# Shaping a minibinder against ArsR

The target is the bacterial regulatory protein ArsR: MQMEERLAKIFKALAHPIRVKIVEKLSEGEKCVCELLEFVEYSQPNLSQHLKILKEAGIIEHRKIGQNIHYRIKNDIIKNILFGAKDLILQIHEFERM

The starting binder has 93 residues: GGEEVDEEIEKALEELDELIQKIIEENAGLSEEEIQKKGEKVLNKFIQNNIEILKAYFGDDDDDDDLDELIFVLRQWVKFRIRKFKKKKRKKQ

The predicted pose of the binder on its target:
């Protein structure tokens, strides 16, 4: 797989508001499923599909702790990507005001 | 291939959502604990009825952790959905 295809997979995985929220909350530290549901206020039944997409892109991983399942950021570099995107959004809005 | 499985699992999850909504509506006067017990039974039946598509979506039979993960997430979602309903009802009072 070429680098461009690998990059596209990362961005496709982040191309959903719920998945951005999940990654942002997991950037604060490891979370269980119940915590994710409360933080993102997610009432749709497809949280597992969103988590699978993020796992397949290599952005998050899970681990089993007793009978519970927890999720965490696999590599903290993803935080820099989110920060850069937010900074870009702010700069676009500032430029449009000028 | 993968697109057909994605569509089939999405449809199955929508059916689960409808089943849970029905349990909530039919039993709105019961305690949260009683509704949660009914929701758990509905989820267990949903899993039995859809086990093949659930396995296909999360991969294969060689990794029981993936299926366990899916079931756990679905169970937590059912609990959350019912808890959210009871919270909403209390706020209306």

The site centers on ArsR's Ser43 to Lys55, flanked by Val33, Leu37 and Glu38 and by strands carrying His62, Lys64, Asn68, Ile69 and Tyr71. Nobody has measured binding here, so every structure and outcome is a computed prediction. Each mutant is built on and compared with the template, the best binder so far.

## Helix 3 and the target's strands

What happens with Asp66 to Arg, Glu69 to Asn and Leu74 to Phe? The mutant ranks far worse and cannot be placed reliably on ArsR. In the template, both acids form salt bridges with target Lys55, so losing their charge may hurt, though no replacement is isolated.

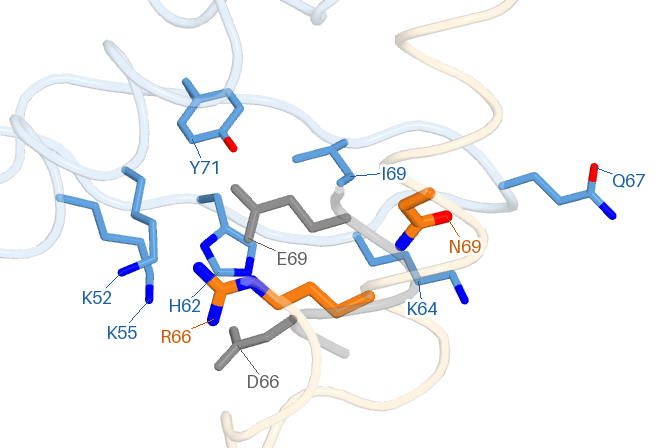
Glu69 to Asn and Asp66 to Arg near target Lys55 and His62, with old side chains gray, new ones orange and target residues blue. Throughout, dashed lines are the polar contacts of just the one model drawn; some don't hold up in repeat predictions, and the text doesn't count them.

How about Ile9 to Gln, Asp17 to Leu and Glu69 to Leu? This ranks far worse, with no dependable binding arrangement. Leucine cannot reproduce Glu69's salt bridge to target Lys55 or its hydrogen bond to Tyr71, although the helix 1 replacements may also contribute.

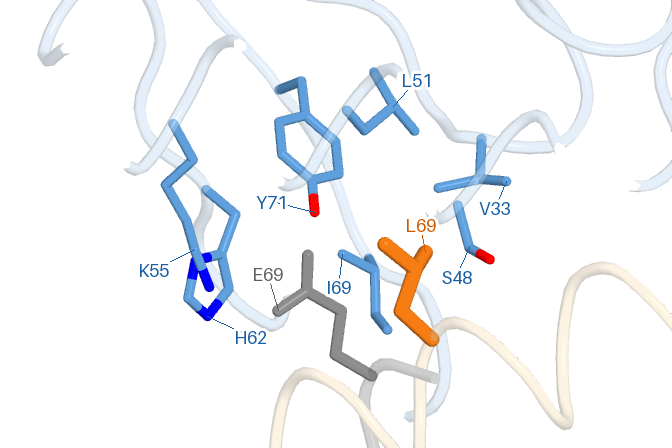
Glu69 to Leu beside target Lys55, Ile69 and Tyr71.

What do Phe72 to Tyr, Gln76 to Met and Trp77 to Tyr do? They leave the ranking about the same, and the template stays. Tyr72 adds a hydrogen bond to target Asn68, and Met76 still rests on target Val33. Tyr77 keeps contact with target Gln44 and Pro45 and reaches Leu37, but gives up tryptophan's hydrogen bonds to the target backbone.

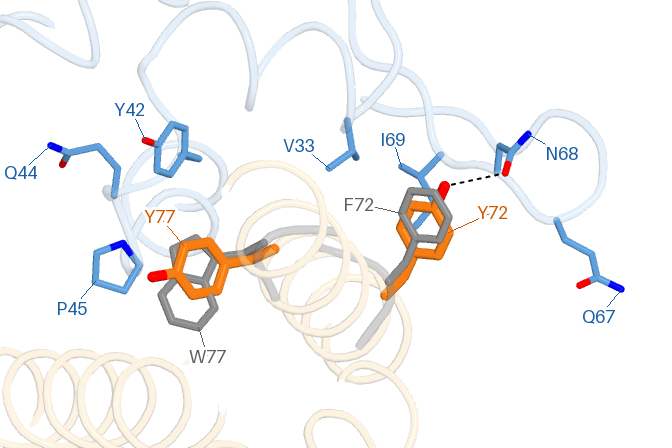
Trp77 to Tyr and Phe72 to Tyr with target Gln44, Pro45 and Asn68.

What if the only change is Glu69 to Lys? The design ranks far worse. Lysine hydrogen-bonds to target His62 and still touches Ile69, but the links to Lys55 and Tyr71 vanish. A positive side chain probably suits this spot poorly because the target already supplies positive charge.

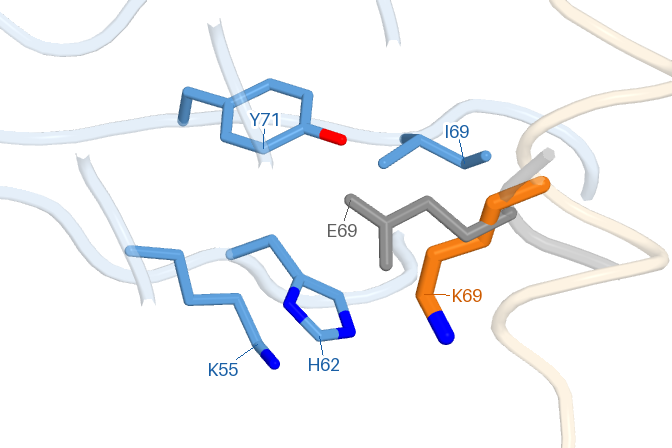
Glu69 to Lys among target Lys55, His62, Ile69 and Tyr71.

## Across the helical face

Where do Leu13 to Met, Tyr57 to His and Asp68 to Trp lead? To a similar ranking, so none is kept. Met13 touches target Pro45 but lets go of Asn46 and Gln49, while His57 retains only target Lys52. Trp68 trades a salt bridge with target Lys64 for packing against Lys64 and Ile69, which may compensate.

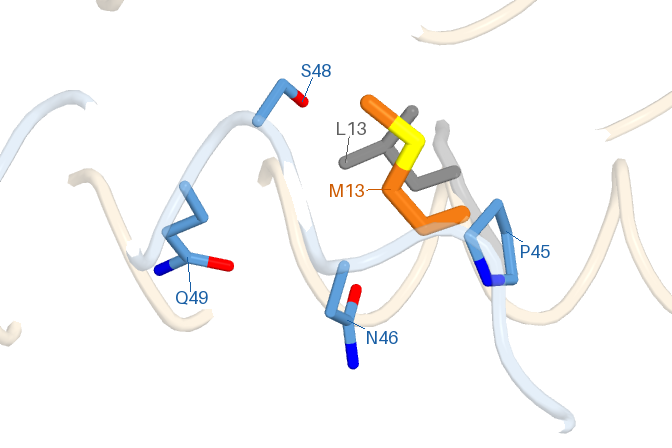
Leu13 to Met near target Pro45, Asn46 and Gln49.

How does the binder take Leu70 to Gln, Val73 to Leu, Phe80 to Arg and Lys87 to His? It ranks far worse, and its placement becomes uncertain. The template's Val73 nestles against target Val33, Leu47 and Ser48, and its Phe80 covers target Leu37 and nearby residues. Crowding at the first spot or charge at the second could be responsible.

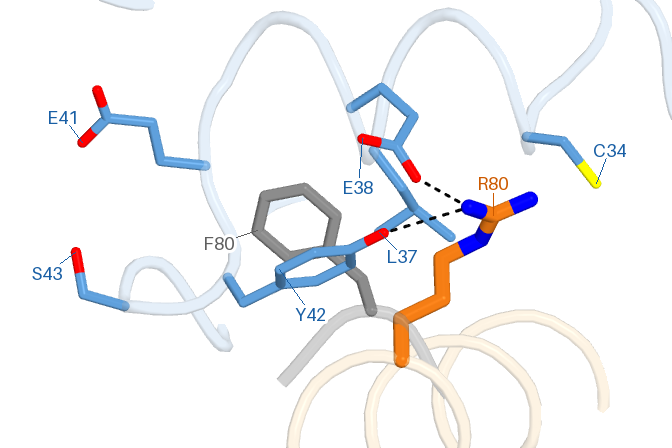
Phe80 to Arg beside target Leu37, Glu38 and Tyr42.

What follows from Asp17 to Ile, Asp68 to Gln, Glu69 to Trp and Arg83 to Lys? The ranking is far worse, and no convincing complex emerges. The acids that paired with target Lys64 and Lys55 are both gone, a plausible cause.

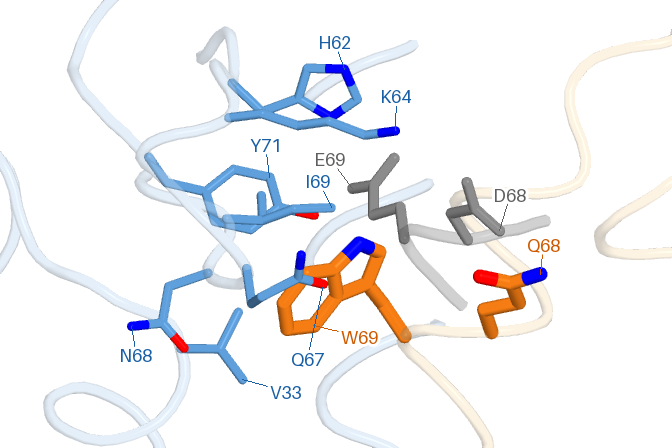
Glu69 to Trp and Asp68 to Gln near target His62, Lys64 and Tyr71.

And Leu13 to Phe, Asp17 to Thr, Tyr57 to Asp and Glu69 to Phe? This mutant ranks worse. Phe69 settles against target Val33, Ser48 and Ile69, abandoning Lys55 and Tyr71, while Phe13 and Asp57 lose target Gln49. The new nonpolar packing apparently does not repay these losses.

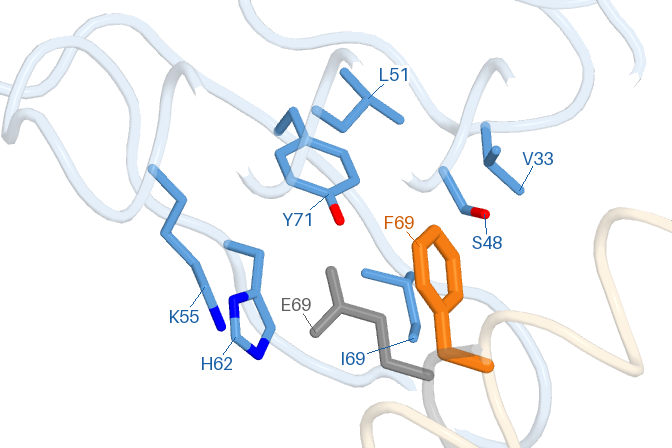
Glu69 to Phe with target Val33, Ser48, Lys55 and Ile69.

What comes of Phe72 to Trp, Leu74 to Lys and Arg83 to His? Together they rank far worse. Trp72 slips off target Val33, and His83 drops the salt bridge to target Glu38. Lys74 hydrogen-bonds to the backbone of target Pro45, but the binder's Trp77 loses its own bonds to the target backbone, suggesting that helix 3 sits differently.

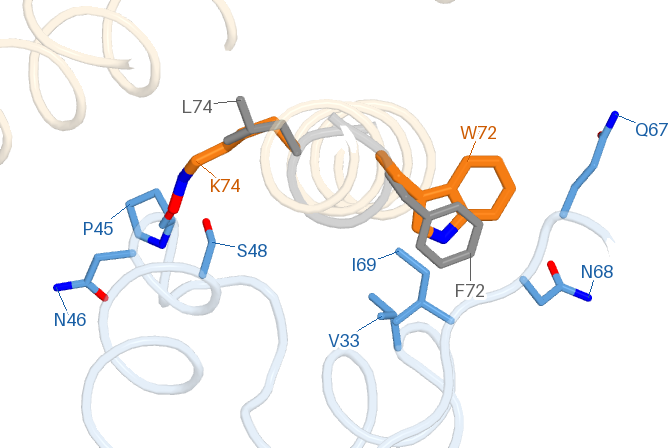
Phe72 to Trp and Leu74 to Lys near target Val33, Pro45 and Asn68.

## Helix 1 and the N-terminal loop

What does Ala12 to Val do alone? It ranks better and becomes the template. Neither residue touches ArsR consistently, so direct contact does not explain the gain. Elsewhere, the binder's Glu3 now reaches target Lys12 and Arg19, and its Val5 meets target Gln49. Valine may help position the start of the chain.

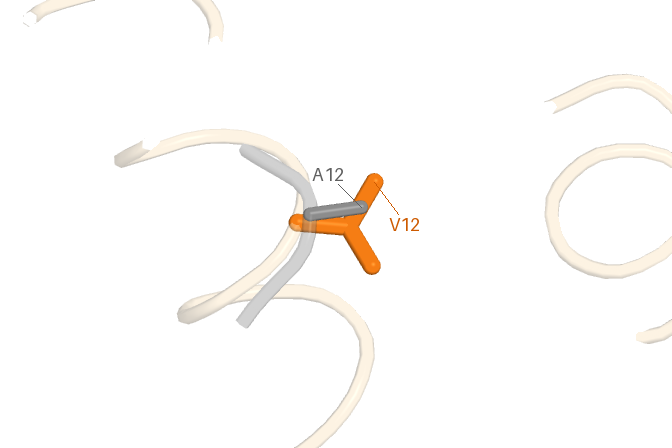
Ala12 to Val, with no target residue close enough to draw.

How do Ile9 to Val, Glu10 to Leu and Asp66 to Lys fare? The mutant ranks better, and all three enter the template. Leu10 lies against target Asn46, which glutamate only grazed, and Val9 stays on target Gln49. The added packing may help, though credit cannot be divided. Lys66 loses the salt bridge to target Lys55, so that pairing looks dispensable.

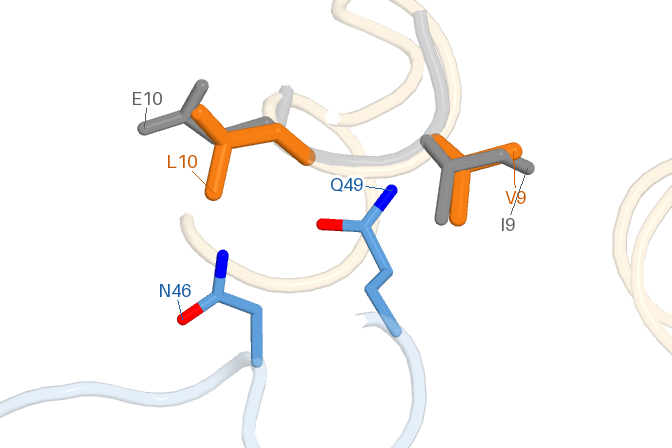
Glu10 to Leu and Ile9 to Val beside target Asn46 and Gln49.

What about Gly2 to His, Glu3 to Ser, Glu69 to Asp and Phe80 to Glu? The result ranks far worse. Ser3 loses hold of target Lys12, Arg19 and Ile53, and Glu80 leaves target Leu37 and Glu38 for Tyr42. Asp69 pairs with target Lys64 instead of Lys55 and misses Tyr71, hinting that reach matters as well as charge.

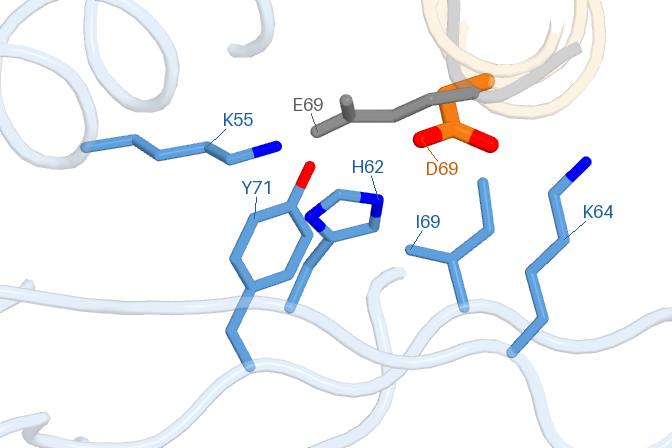
Glu69 to Asp among target Lys55, His62, Lys64 and Tyr71.

## Around target Val33 and Gln49

What is the effect of Asp6 to Asn, Asp68 to Gln, Leu74 to Arg and Gln76 to Ala? A far worse ranking. Asn6 preserves a backbone hydrogen bond to target Gln49, but Gln68 forfeits the salt bridge to target Lys64, and small Ala76 hardly reaches target Val33. Arg74 bonds to the backbone of target Pro45, as lysine did, again without a net benefit.

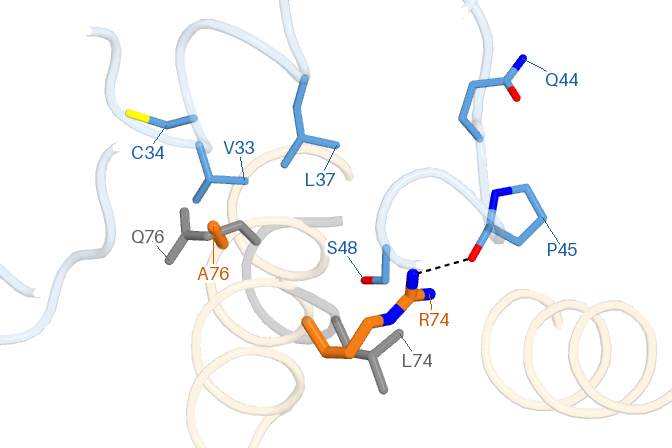
Gln76 to Ala and Leu74 to Arg near target Val33, Leu37 and Pro45.

How does Phe72 to Tyr do by itself? It ranks about level with the template and is not adopted. The ring keeps its place against target Val33, Asn68 and Ile69, and its hydroxyl allows a hydrogen bond to Asn68. Such a bond may gain little because it replaces bonds to water.

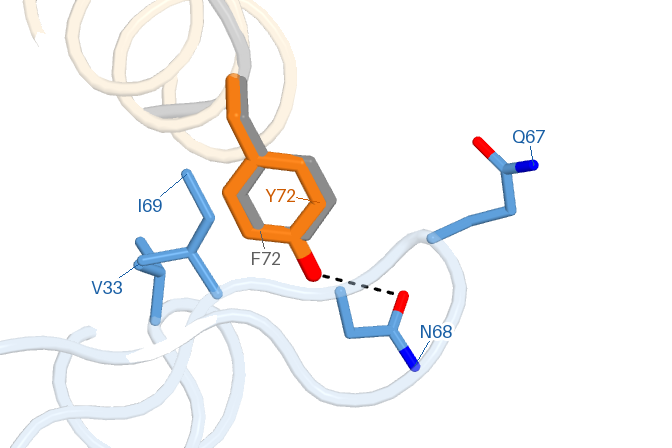
Phe72 to Tyr with target Val33, Asn68 and Ile69.

What results from Glu3 to Asp, Glu4 to Ala, Tyr57 to Phe and Lys88 to His? This combination ranks far worse. Phe57 holds tyrosine's contacts, but Asp3 has no stable partner, and the binder's Val5, Val9 and Leu13 all lose target Gln49. The N-terminal region seems to come loose.

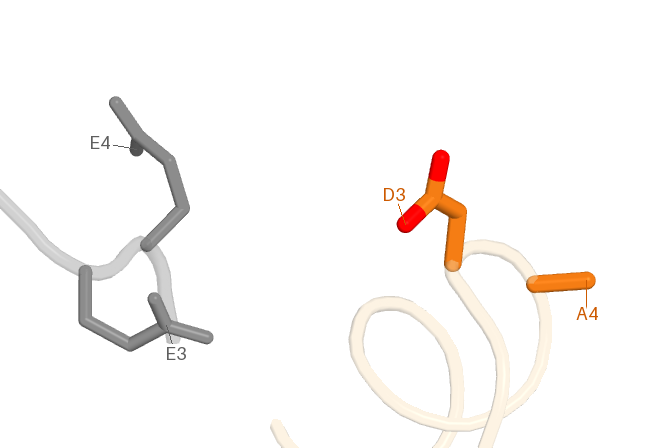
Glu3 to Asp and Glu4 to Ala, with the old binder laid onto the new pose and no target residue close enough to draw.

Where do Phe58 to Tyr, Asp68 to Glu, Phe72 to Tyr and Lys88 to Ala leave the design? It ranks better, and all four join the template. Tyr58 adds a hydrogen bond to target Ser48, Glu68 maintains the salt bridge to target Lys64, and Tyr72 bonds to target Asn68. Ala88 makes no lasting contact. Since Tyr72 alone changes little, the gain probably comes from the others or from the combination.

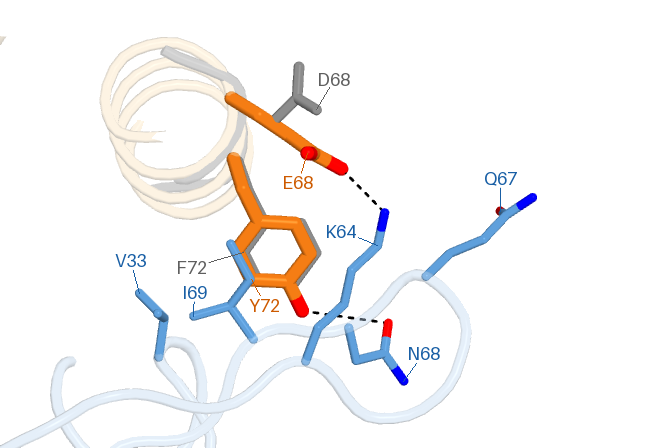
Phe72 to Tyr and Asp68 to Glu near target Val33, Lys64 and Asn68.

What happens with Val9 to Leu, Tyr57 to Ile, Asp64 to Glu and Glu69 to Arg? The mutant ranks far worse, with no trustworthy placement. Arginine reverses the charge facing target Lys55, echoing the lysine replacement, though the other changes may add to the damage.

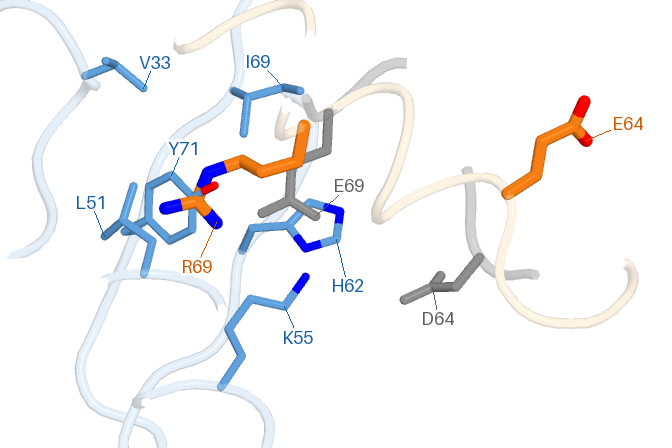
Glu69 to Arg and Asp64 to Glu near target Lys55, His62 and Tyr71, with the mutant laid onto the template's pose.

## What ArsR asks of a binder

The best design ranks far better than the start: GGEEVDEEVLKVLEELDELIQKIIEENAGLSEEEIQKKGEKVLNKFIQNNIEILKAYYGDDDDDDKLEELIYVLRQWVKFRIRKFKKAKRKKQ

It carries Val9, Leu10, Val12, Tyr58, Lys66, Glu68, Tyr72 and Ala88, and its interface is predicted with confidence.

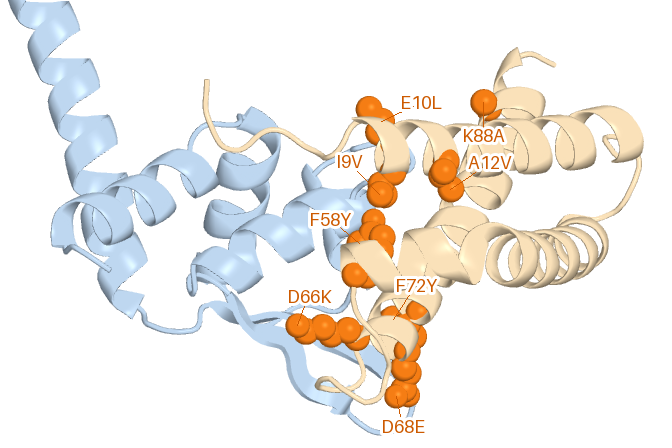
The final complex, with ArsR pale blue, the binder pale orange and side chains that differ from the start as orange spheres.

Most clearly, the predictions favor glutamate at binder position 69, linking target Lys55 and Tyr71. Every mutant that replaces it ranks lower, although only lysine is tested alone. The rest of helix 3 appears suited by an acid at 68 for target Lys64, Phe or Tyr at 72 and compact Val73 for target Val33, Trp or Tyr at 77 over target Pro45, and Phe80 and Arg83 by target Leu37 and Glu38.

Elsewhere, the favored binder holds Glu3 against target Lys12, has valine at 12, lays nonpolar side chains at 9, 10 and 13 along target Asn46 and Gln49, and sets aromatic rings at 57 and 58 against target Lys52. The predictions argue most directly against positive charge at 69. Shorter side chains at 3, positive ones at 74 and charged ones at 80 also look worth avoiding, though that evidence comes only from combined replacements.